Student: The target is a DUF3876 domain-containing protein from Bacteroidales: ENRRDLLCGNWESVEGKPDVLIYKEGEAYKVTVFKRSGIRRKLKPETYLLQEENGNLFMNTGFRIDVSYNEATDILTFSPNGDYVRVNPKPDHPIGEQ

The starting antibody Fv, numbered sequentially along each chain, is: VH: QVQLVQSGSELKKPGASVKVSCKASGYNITRYDTNWVRQAPGQGLEWMGWINGNRGKPTYAQGFTGRFVFSLDTSVSTAYLQISSLKAEDTAVYYCARFADPALEDINPEYNKDVWGQGTTVTVSS VL: DIQMTQSPSTLSASVGDRVTITCRASQSIESFLAWYQQKPGKAPKLLIYKASNLASGVPSRFSGSGSGTEFTLTISSLQPDDFATYYCQQTILYIRTFGQGTKLEIK

Predicted structure:
């Protein structure tokens, strides 16, 4: 079972950083950061591949951003961006279980 | 089978209140958001917001932050929309719905299906 | 704050025709767009999710395309059952916005 499935969802920063969507597309897992820019605060989504290496999750935005997830608290953390809380209900049904 | 069943149509006078129920069957309502959608006569669909299934936390669209209250009773698998201080402009069909979830729809096919209630007509007239 | 604009507002076509309905977003929504069909007196039904994926049970004559701000719904060979009103819906944020609708009338 792929641990990255548990991270999929809409995430809201506890520190006022841009909201984040994590989702699967084909076999890839992607992270979309909903940045806003300019005086009109236009939405500028930026999408990155969520990668895994030796059990470590990260994304490359020009710099390596480490991604960790505490399953007991359902808290997602981007280093150095901080913590995120899930907006929608946590998934708990693996693909094909139901 | 997965379905949402809403309470019956309501005829109200201005200033009254109404509470529309939306009972889920065939799935666990705490695993999904329940959305509310308004459709005035002859008009298009208007998203009103949702209520988070696991925490019961509502999120309201702009324009629906006043007289509209979403609530959830998980013991009877039912979501509610309450509208207070009814106005003639509140006359509409109100739908509850479970939308496909962009975050999860490629993980589990259950999340790429929508489920809608049959709609509840609320008519407000003097 | 994302507006969705559909065109045309009303479309008349004959059985067998190829029909295209367009939807424009006021800001980029990447591919996070859904299409719905609604018949008179009925709840809407999902047709397309994430711009181009056909929902379960939807006939293959329906297809969707586009990304960014411009999207299309195409019916390749119109059937009598397809007369309805069609709505696009942006799904990029956990808030949702419907377009104003396109009424498809079959001659």
């Amino acid at each position: 079972e792929n641990r990255r499935d548990l991270l999929c969802g809409n995430w809201e920063s506890v520190e006022g950083k841009p909201d984040v969507l994590i989702y699967k597309e084909g076999e890839a897992y992607k992270v979309t950061v909903f940045k806003r820019s300019g005086i009109r605060r236009k939405l500028k989504p930026e999408t990155y591949l969520l990668q895994e290496e030796n059990g470590n999750l990260f994304m490359n935005t020009g710099f390596r951003i480490d991604v960790s997830y505490n399953e007991a608290t359902d808290i997602l953390t981007f280093s150095p961006n901080g913590d995120y809380v899930r907006v929608n209900p946590k998934p708990d049904h693996p693909i094909g279980e139901q | 089978q997965v379905q949402l069943v809403q309470s019956g149509s309501e005829l109200k006078k201005p200033g009254a209140s109404v509470k529309v129920s939306c009972k889920a069957s065939g799935y666990n309502i705490t695993r999904y958001d329940t959305n509310w959608v308004r459709q005035a006569p002859g008009q298009g669909l208007e998203w009103m917001g949702w209520i988070n299934g696991n925490r019961g936390k509502p999120t309201y669209a702009q324009g629906f932050t006043g007289r509209f209250v979403f609530s959830l009773d998980t013991s009877v698998s039912t979501a509610y929309l309450q509208i207070s201080s009814l106005k003639a402009e509140d006359t509409a069909v109100y739908y509850c719905a479970r939308f496909a979830d962009p975050a999860l729809e490629d993980i589990n096919p259950e999340y790429n299906k929508d489920v809608w209630g049959q709609g509840t007509t609320v008519t407000v007239s003097s | 704050d994302i507006q969705m604009t559909q065109s045309p507002s009303t479309l008349s076509a004959s059985v067998g025709d190829r029909v295209t309905i367009t939807c424009r977003a006021s800001q980029s929504i990447e591919s996070f767009l859904a299409w719905y069909q609604q018949k008179p007196g009925k709840a809407p039904k999902l047709l397309i999710y994430k711009a181009s994926n056909l929902a379960s049970g939807v006939p293959s004559r329906f297809s969707g395309s586009g990304s960014g701000t411009e999207f299309t719904l195409t019916i390749s060979s119109l059937q009598p059952d397809d007369f309805a009103t069609y709505y696009c819906q942006q799904t990029i944020l956990y808030i949702r916005t419907f377009g104003q609708g396109t009424k498809l009338e079959i001659k």

Tutor: Every structure and binding outcome here is predicted by a model, not measured.

Student: The first mutant changes HC R to K at position 31 and N to Q at position 54. R31 forms a salt bridge with target D92, and N54 rests against target P89. How does it stack up against the starting design?

Tutor: Ahead in predicted binding, so it becomes the current lead. K31 only grazes the target here, while Q54 keeps P89 and adds a hydrogen bond to the target K90 backbone. HC W50 and N52 also settle against target V87 and P89. Glutamine's extra reach may help, though neither mutation is tested alone.

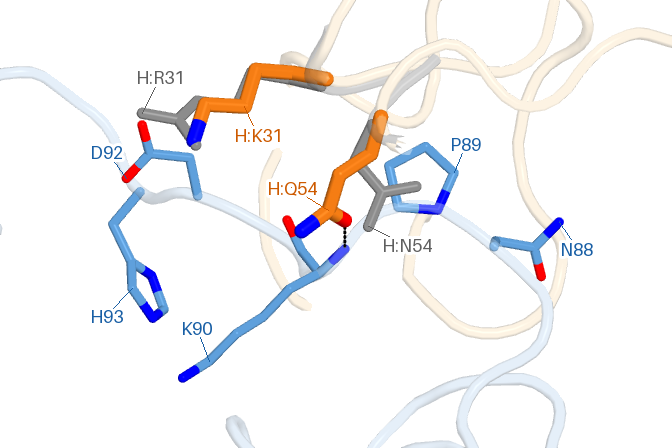
HC R to K at position 31 and N to Q at position 54 near target P89, K90 and D92, with old side chains gray, new ones orange and target residues blue. Dashes in these pictures mark polar contacts in a single prediction; a bond that most other predictions lack is treated as absent in the text.

Student: HC L104, in CDR-H3, lies against target C8 and P91. What is the impact of L to S at position 104?

Tutor: Predicted binding strength decreases, so leucine stays. Serine loses P91 and scarcely reaches C8, probably because it is too small to fill the space.

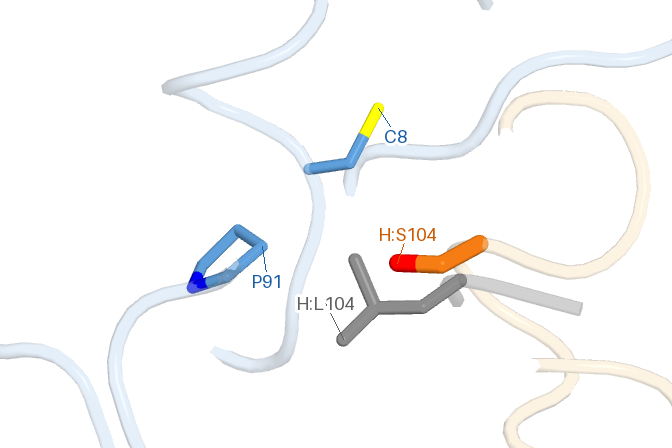
HC L to S at position 104, beside target C8 and P91.

Student: Suppose HC takes K to Y at position 31 and I to N at position 107. K31 skims target P89, K90 and D92, while I107 nestles against target D5, C8 and K24. What happens?

Tutor: Binding would probably weaken sharply, and the lead stands. The model cannot place this mutant reliably. Losing isoleucine's nonpolar packing is a plausible cause, but the bulky tyrosine could also be responsible.

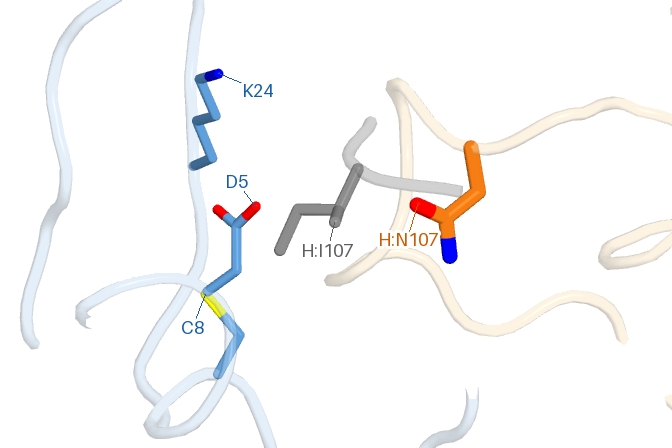
HC I to N at position 107, overlaid on the earlier pose by target D5, C8 and K24.

Student: How does HC Y to L at position 32 with R to S at position 55 compare? Y32 brushes target P89, and R55 brushes target R86 and V87.

Tutor: It is predicted to fall far behind, with no dependable pose, and is dropped. Such light contacts do not explain so large a loss.

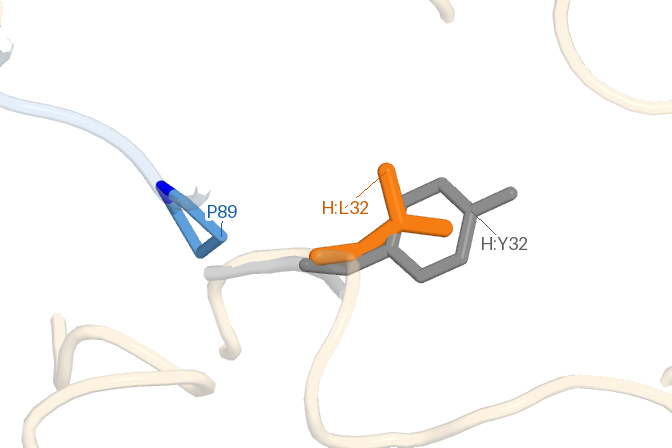
HC Y to L at position 32, overlaid on the earlier pose near target P89.

Student: LC Y94, in CDR-L3, sits against target N10 and V87. What does Y to R at position 94 do?

Tutor: Predicted binding strength increases, making this the current lead. Arginine hydrogen-bonds to N10 and lies along both N10 and target N88, although HC D33 loses its bond to N88. A long, flexible hydrogen-bond donor seems to suit these asparagines.

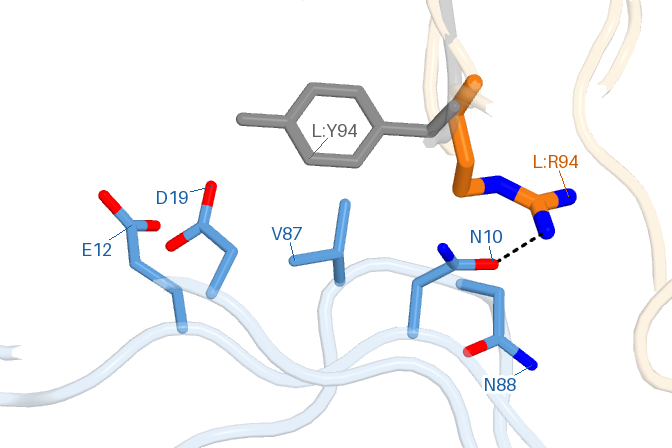
LC Y to R at position 94, with target N10, V87 and N88.

Student: Suppose we combine HC A to P at position 103 with LC F to N at position 32. A103 lies against target G9, and F32 against target L21 and Y23.

Tutor: Binding would likely be much weaker, so both mutations are discarded. No trustworthy pose emerges. Proline may distort CDR-H3, or asparagine may suit the hydrophobic patch poorly; this pair cannot tell us which.

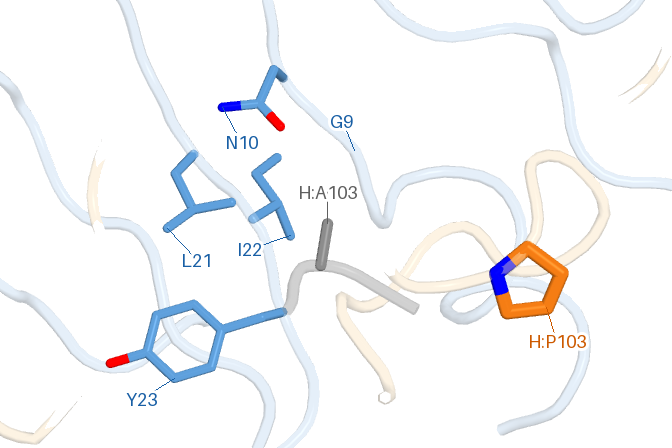
HC A to P at position 103, overlaid on the earlier pose by target G9, N10 and L21.

Student: Where does HC A to S at position 103 with N to S at position 108 stand? A103 meets target G9, and N108 has no stable contact.

Tutor: Roughly level in the prediction, so the lead is unchanged. S103 still meets G9, and S108 stays clear of the target. Another small side chain apparently fits at 103.

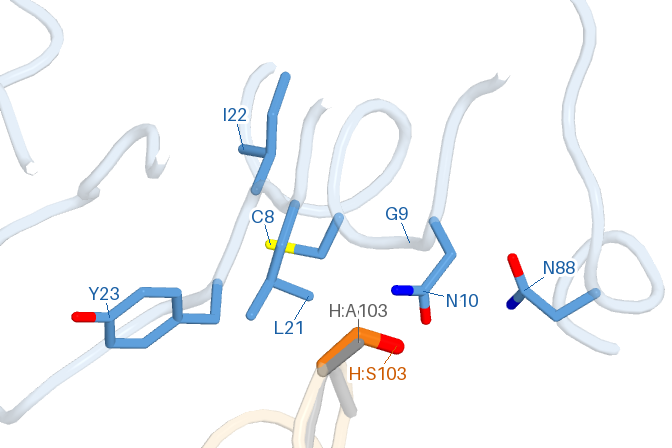
HC A to S at position 103, near target C8, G9 and N10.

Student: HC N52 bonds to the target V87 backbone and touches P89, while LC F32 covers target L21 and Y23. What is the effect of HC N to Q at position 52 plus LC F to S at position 32?

Tutor: Predicted binding drops steeply, and neither is kept. The model finds no convincing placement. Glutamine may be too long for that backbone bond, and serine strips away hydrophobic surface, so either could be the cause.

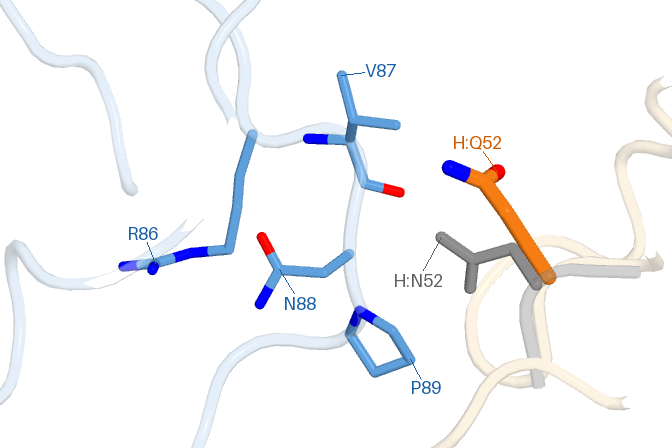
HC N to Q at position 52, overlaid on the earlier pose by target V87 and P89.

Student: What if we introduce HC T to V at position 30 and LC E to Y at position 30? The threonine grazes target P89, and the glutamate hydrogen-bonds to target T47.

Tutor: Probably little change in binding, so the lead holds. Valine still only grazes P89. Tyrosine keeps the T47 bond, leans on target P45 and T47, and bonds to the P45 backbone. However, LC I92 loses P45, which may offset those gains.

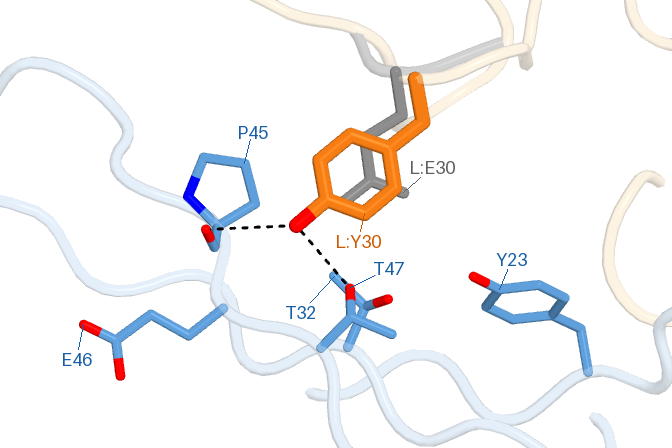
LC E to Y at position 30, beside target P45 and T47.

Student: How does HC L to Y at position 104 with D to E at position 106 stack up? L104 contacts target C8 and P91, and D106 contacts target K24.

Tutor: Ahead in modelled binding, and it becomes the current lead. Y104 spreads across target C8, G9, N88 and P91, hydrogen-bonding to R86, N88 and the P89 backbone. E106 keeps K24 and reaches the target G26 backbone. HC D101 gains a bond to N88, while LC R94 loses its bond to N10. A large ring with a polar tip plausibly suits this mixed surface, though E106 may share the credit.

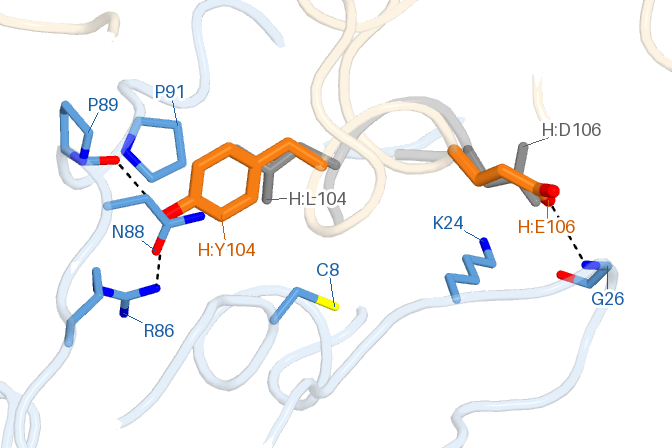
HC L to Y at position 104 and D to E at position 106, with target C8, K24, G26, R86, N88 and P91.

Student: HC R55 now hydrogen-bonds to the target R86 backbone. What is the impact of R to Q at position 55?

Tutor: Predicted binding is essentially unaffected, and arginine stays. Glutamine makes only glancing contact with R86, so that bond seems dispensable.

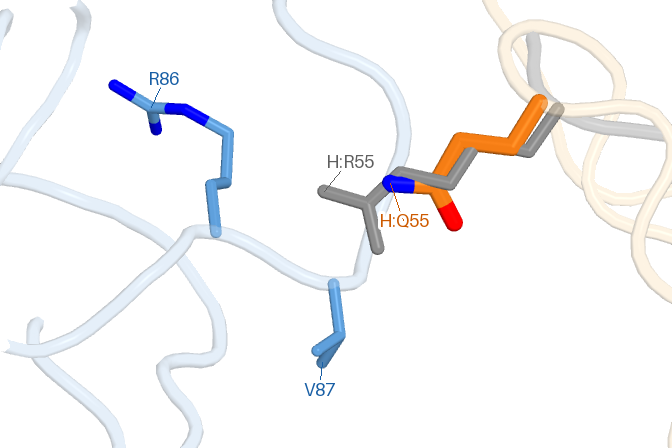
HC R to Q at position 55, near target R86 and V87.

Student: Suppose HC takes D to H at position 101, where aspartate bonds to target N88.

Tutor: Binding would probably weaken, so aspartate remains. Histidine bonds to target N10 and N88, and HC D33 regains N88. But HC Y104 loses its hold on N88, and LC I92 loses target P45. The ring may crowd out a more useful tyrosine contact.

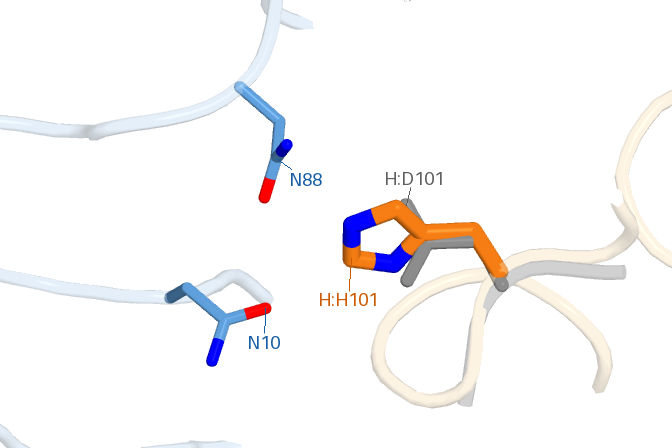
HC D to H at position 101, with target N10 and N88.

Student: How does HC D to E at position 101 with Y to D at position 104 compare? Both original residues bond to target N88, and Y104 also covers target C8, G9 and P91.

Tutor: Far behind in the prediction, so it is set aside. Both new acids form salt bridges with target K90, but the pose shifts, and HC K31 and N52 lose their contacts with target D92 and P89, respectively. Charge pairing apparently cannot replace the original fit, though the blame cannot be divided.

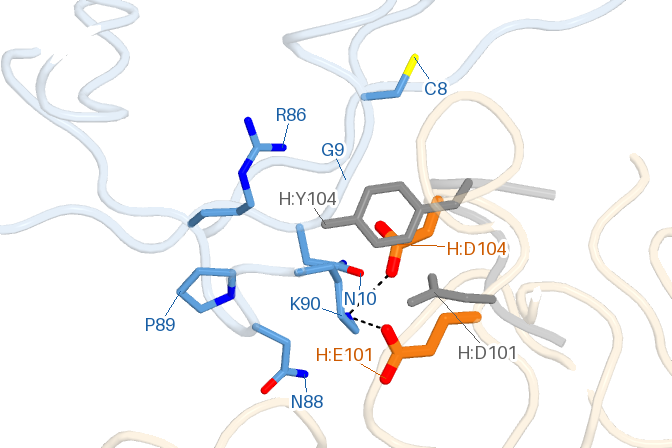
HC Y to D at position 104 and D to E at position 101, near target C8, N88 and K90.

Student: LC I92 rests on target F34 and P45. What does I to L at position 92 do?

Tutor: Predicted binding strength holds about steady, and the lead is retained. Leucine keeps F34 but loses P45. LC E30 gains a bond to target Y23, while LC Q27 slips off target L43. Either hydrophobic shape seems adequate.

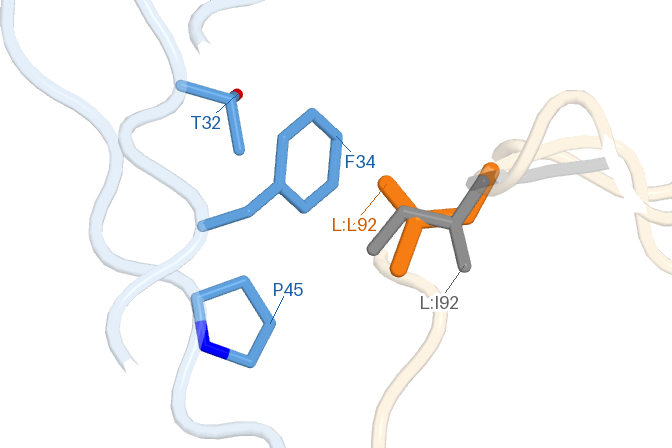
LC I to L at position 92, beside target F34 and P45.

Student: Suppose LC takes S to Q at position 28 and F to V at position 32. S28 skims target P45, and F32 lies on target L21 and Y23.

Tutor: Binding would probably change little, so neither is adopted. V32 has no lasting contact, and LC Q27 and I92 lose some packing. Meanwhile, Q28 settles on P45, HC Y111 bonds to the target D92 backbone, and LC L93 meets target D19. These gains may compensate, so the ring at 32 is not essential in this combination.

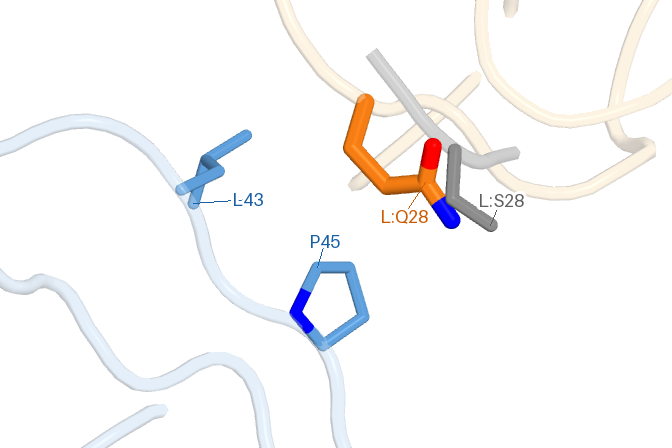
LC S to Q at position 28, near target L43 and P45.

Student: Where does HC Y to H at position 32 with Y to F at position 111 stand? Y32 brushes target P89, and Y111 lies against target P91.

Tutor: Roughly level in predicted binding, leaving the lead in place. Both new rings keep those contacts, suggesting that neither hydroxyl matters much.

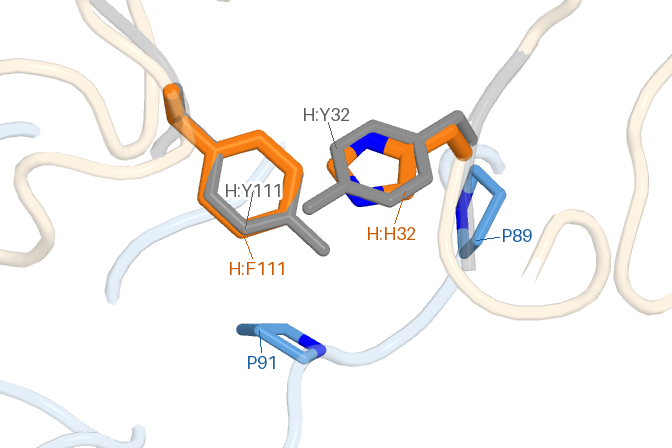
HC Y to F at position 111 and Y to H at position 32, with target P89 and P91.

Student: Which design is best overall?

Tutor: The current lead, carrying HC K31, Q54, Y104 and E106 and LC R94. Its modelled interface is confident, with K31 forming a salt bridge to target D92, and it is predicted to bind far better than the start. Its sequence is: VH: QVQLVQSGSELKKPGASVKVSCKASGYNITKYDTNWVRQAPGQGLEWMGWINGQRGKPTYAQGFTGRFVFSLDTSVSTAYLQISSLKAEDTAVYYCARFADPAYEEINPEYNKDVWGQGTTVTVSS VL: DIQMTQSPSTLSASVGDRVTITCRASQSIESFLAWYQQKPGKAPKLLIYKASNLASGVPSRFSGSGSGTEFTLTISSLQPDDFATYYCQQTILRIRTFGQGTKLEIK

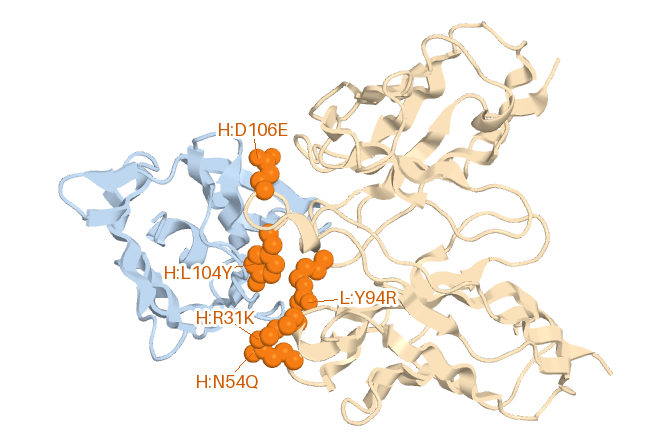
The whole final complex, with the target pale blue, the binder pale orange and side chains that differ from the start as orange spheres.

Student: What does this target want from a binder?

Tutor: The predictions favor a close fit along target R86 to D92 and around C8 to N10. That means a large ring with a hydrogen-bonding tip at HC 104, a compact aspartate at HC 101, a small residue at HC 103 and arginine at LC 94. HC N52, Q54 and E106 supply backbone hydrogen bonds, and K31 supplies a positive charge. Nonpolar packing comes from HC I107 and from LC F32, I92 and L93, the last two on target F34. HC 55 and 111 and LC 30 and 92 tolerate some variation.

The predictions argue against serine at HC 104, histidine at HC 101, and trading the fit around target N88 for salt bridges to K90. Proline at HC 103, glutamine at HC 52, and small polar residues at HC 107 or LC 32 also look risky, although each appears only alongside another mutation.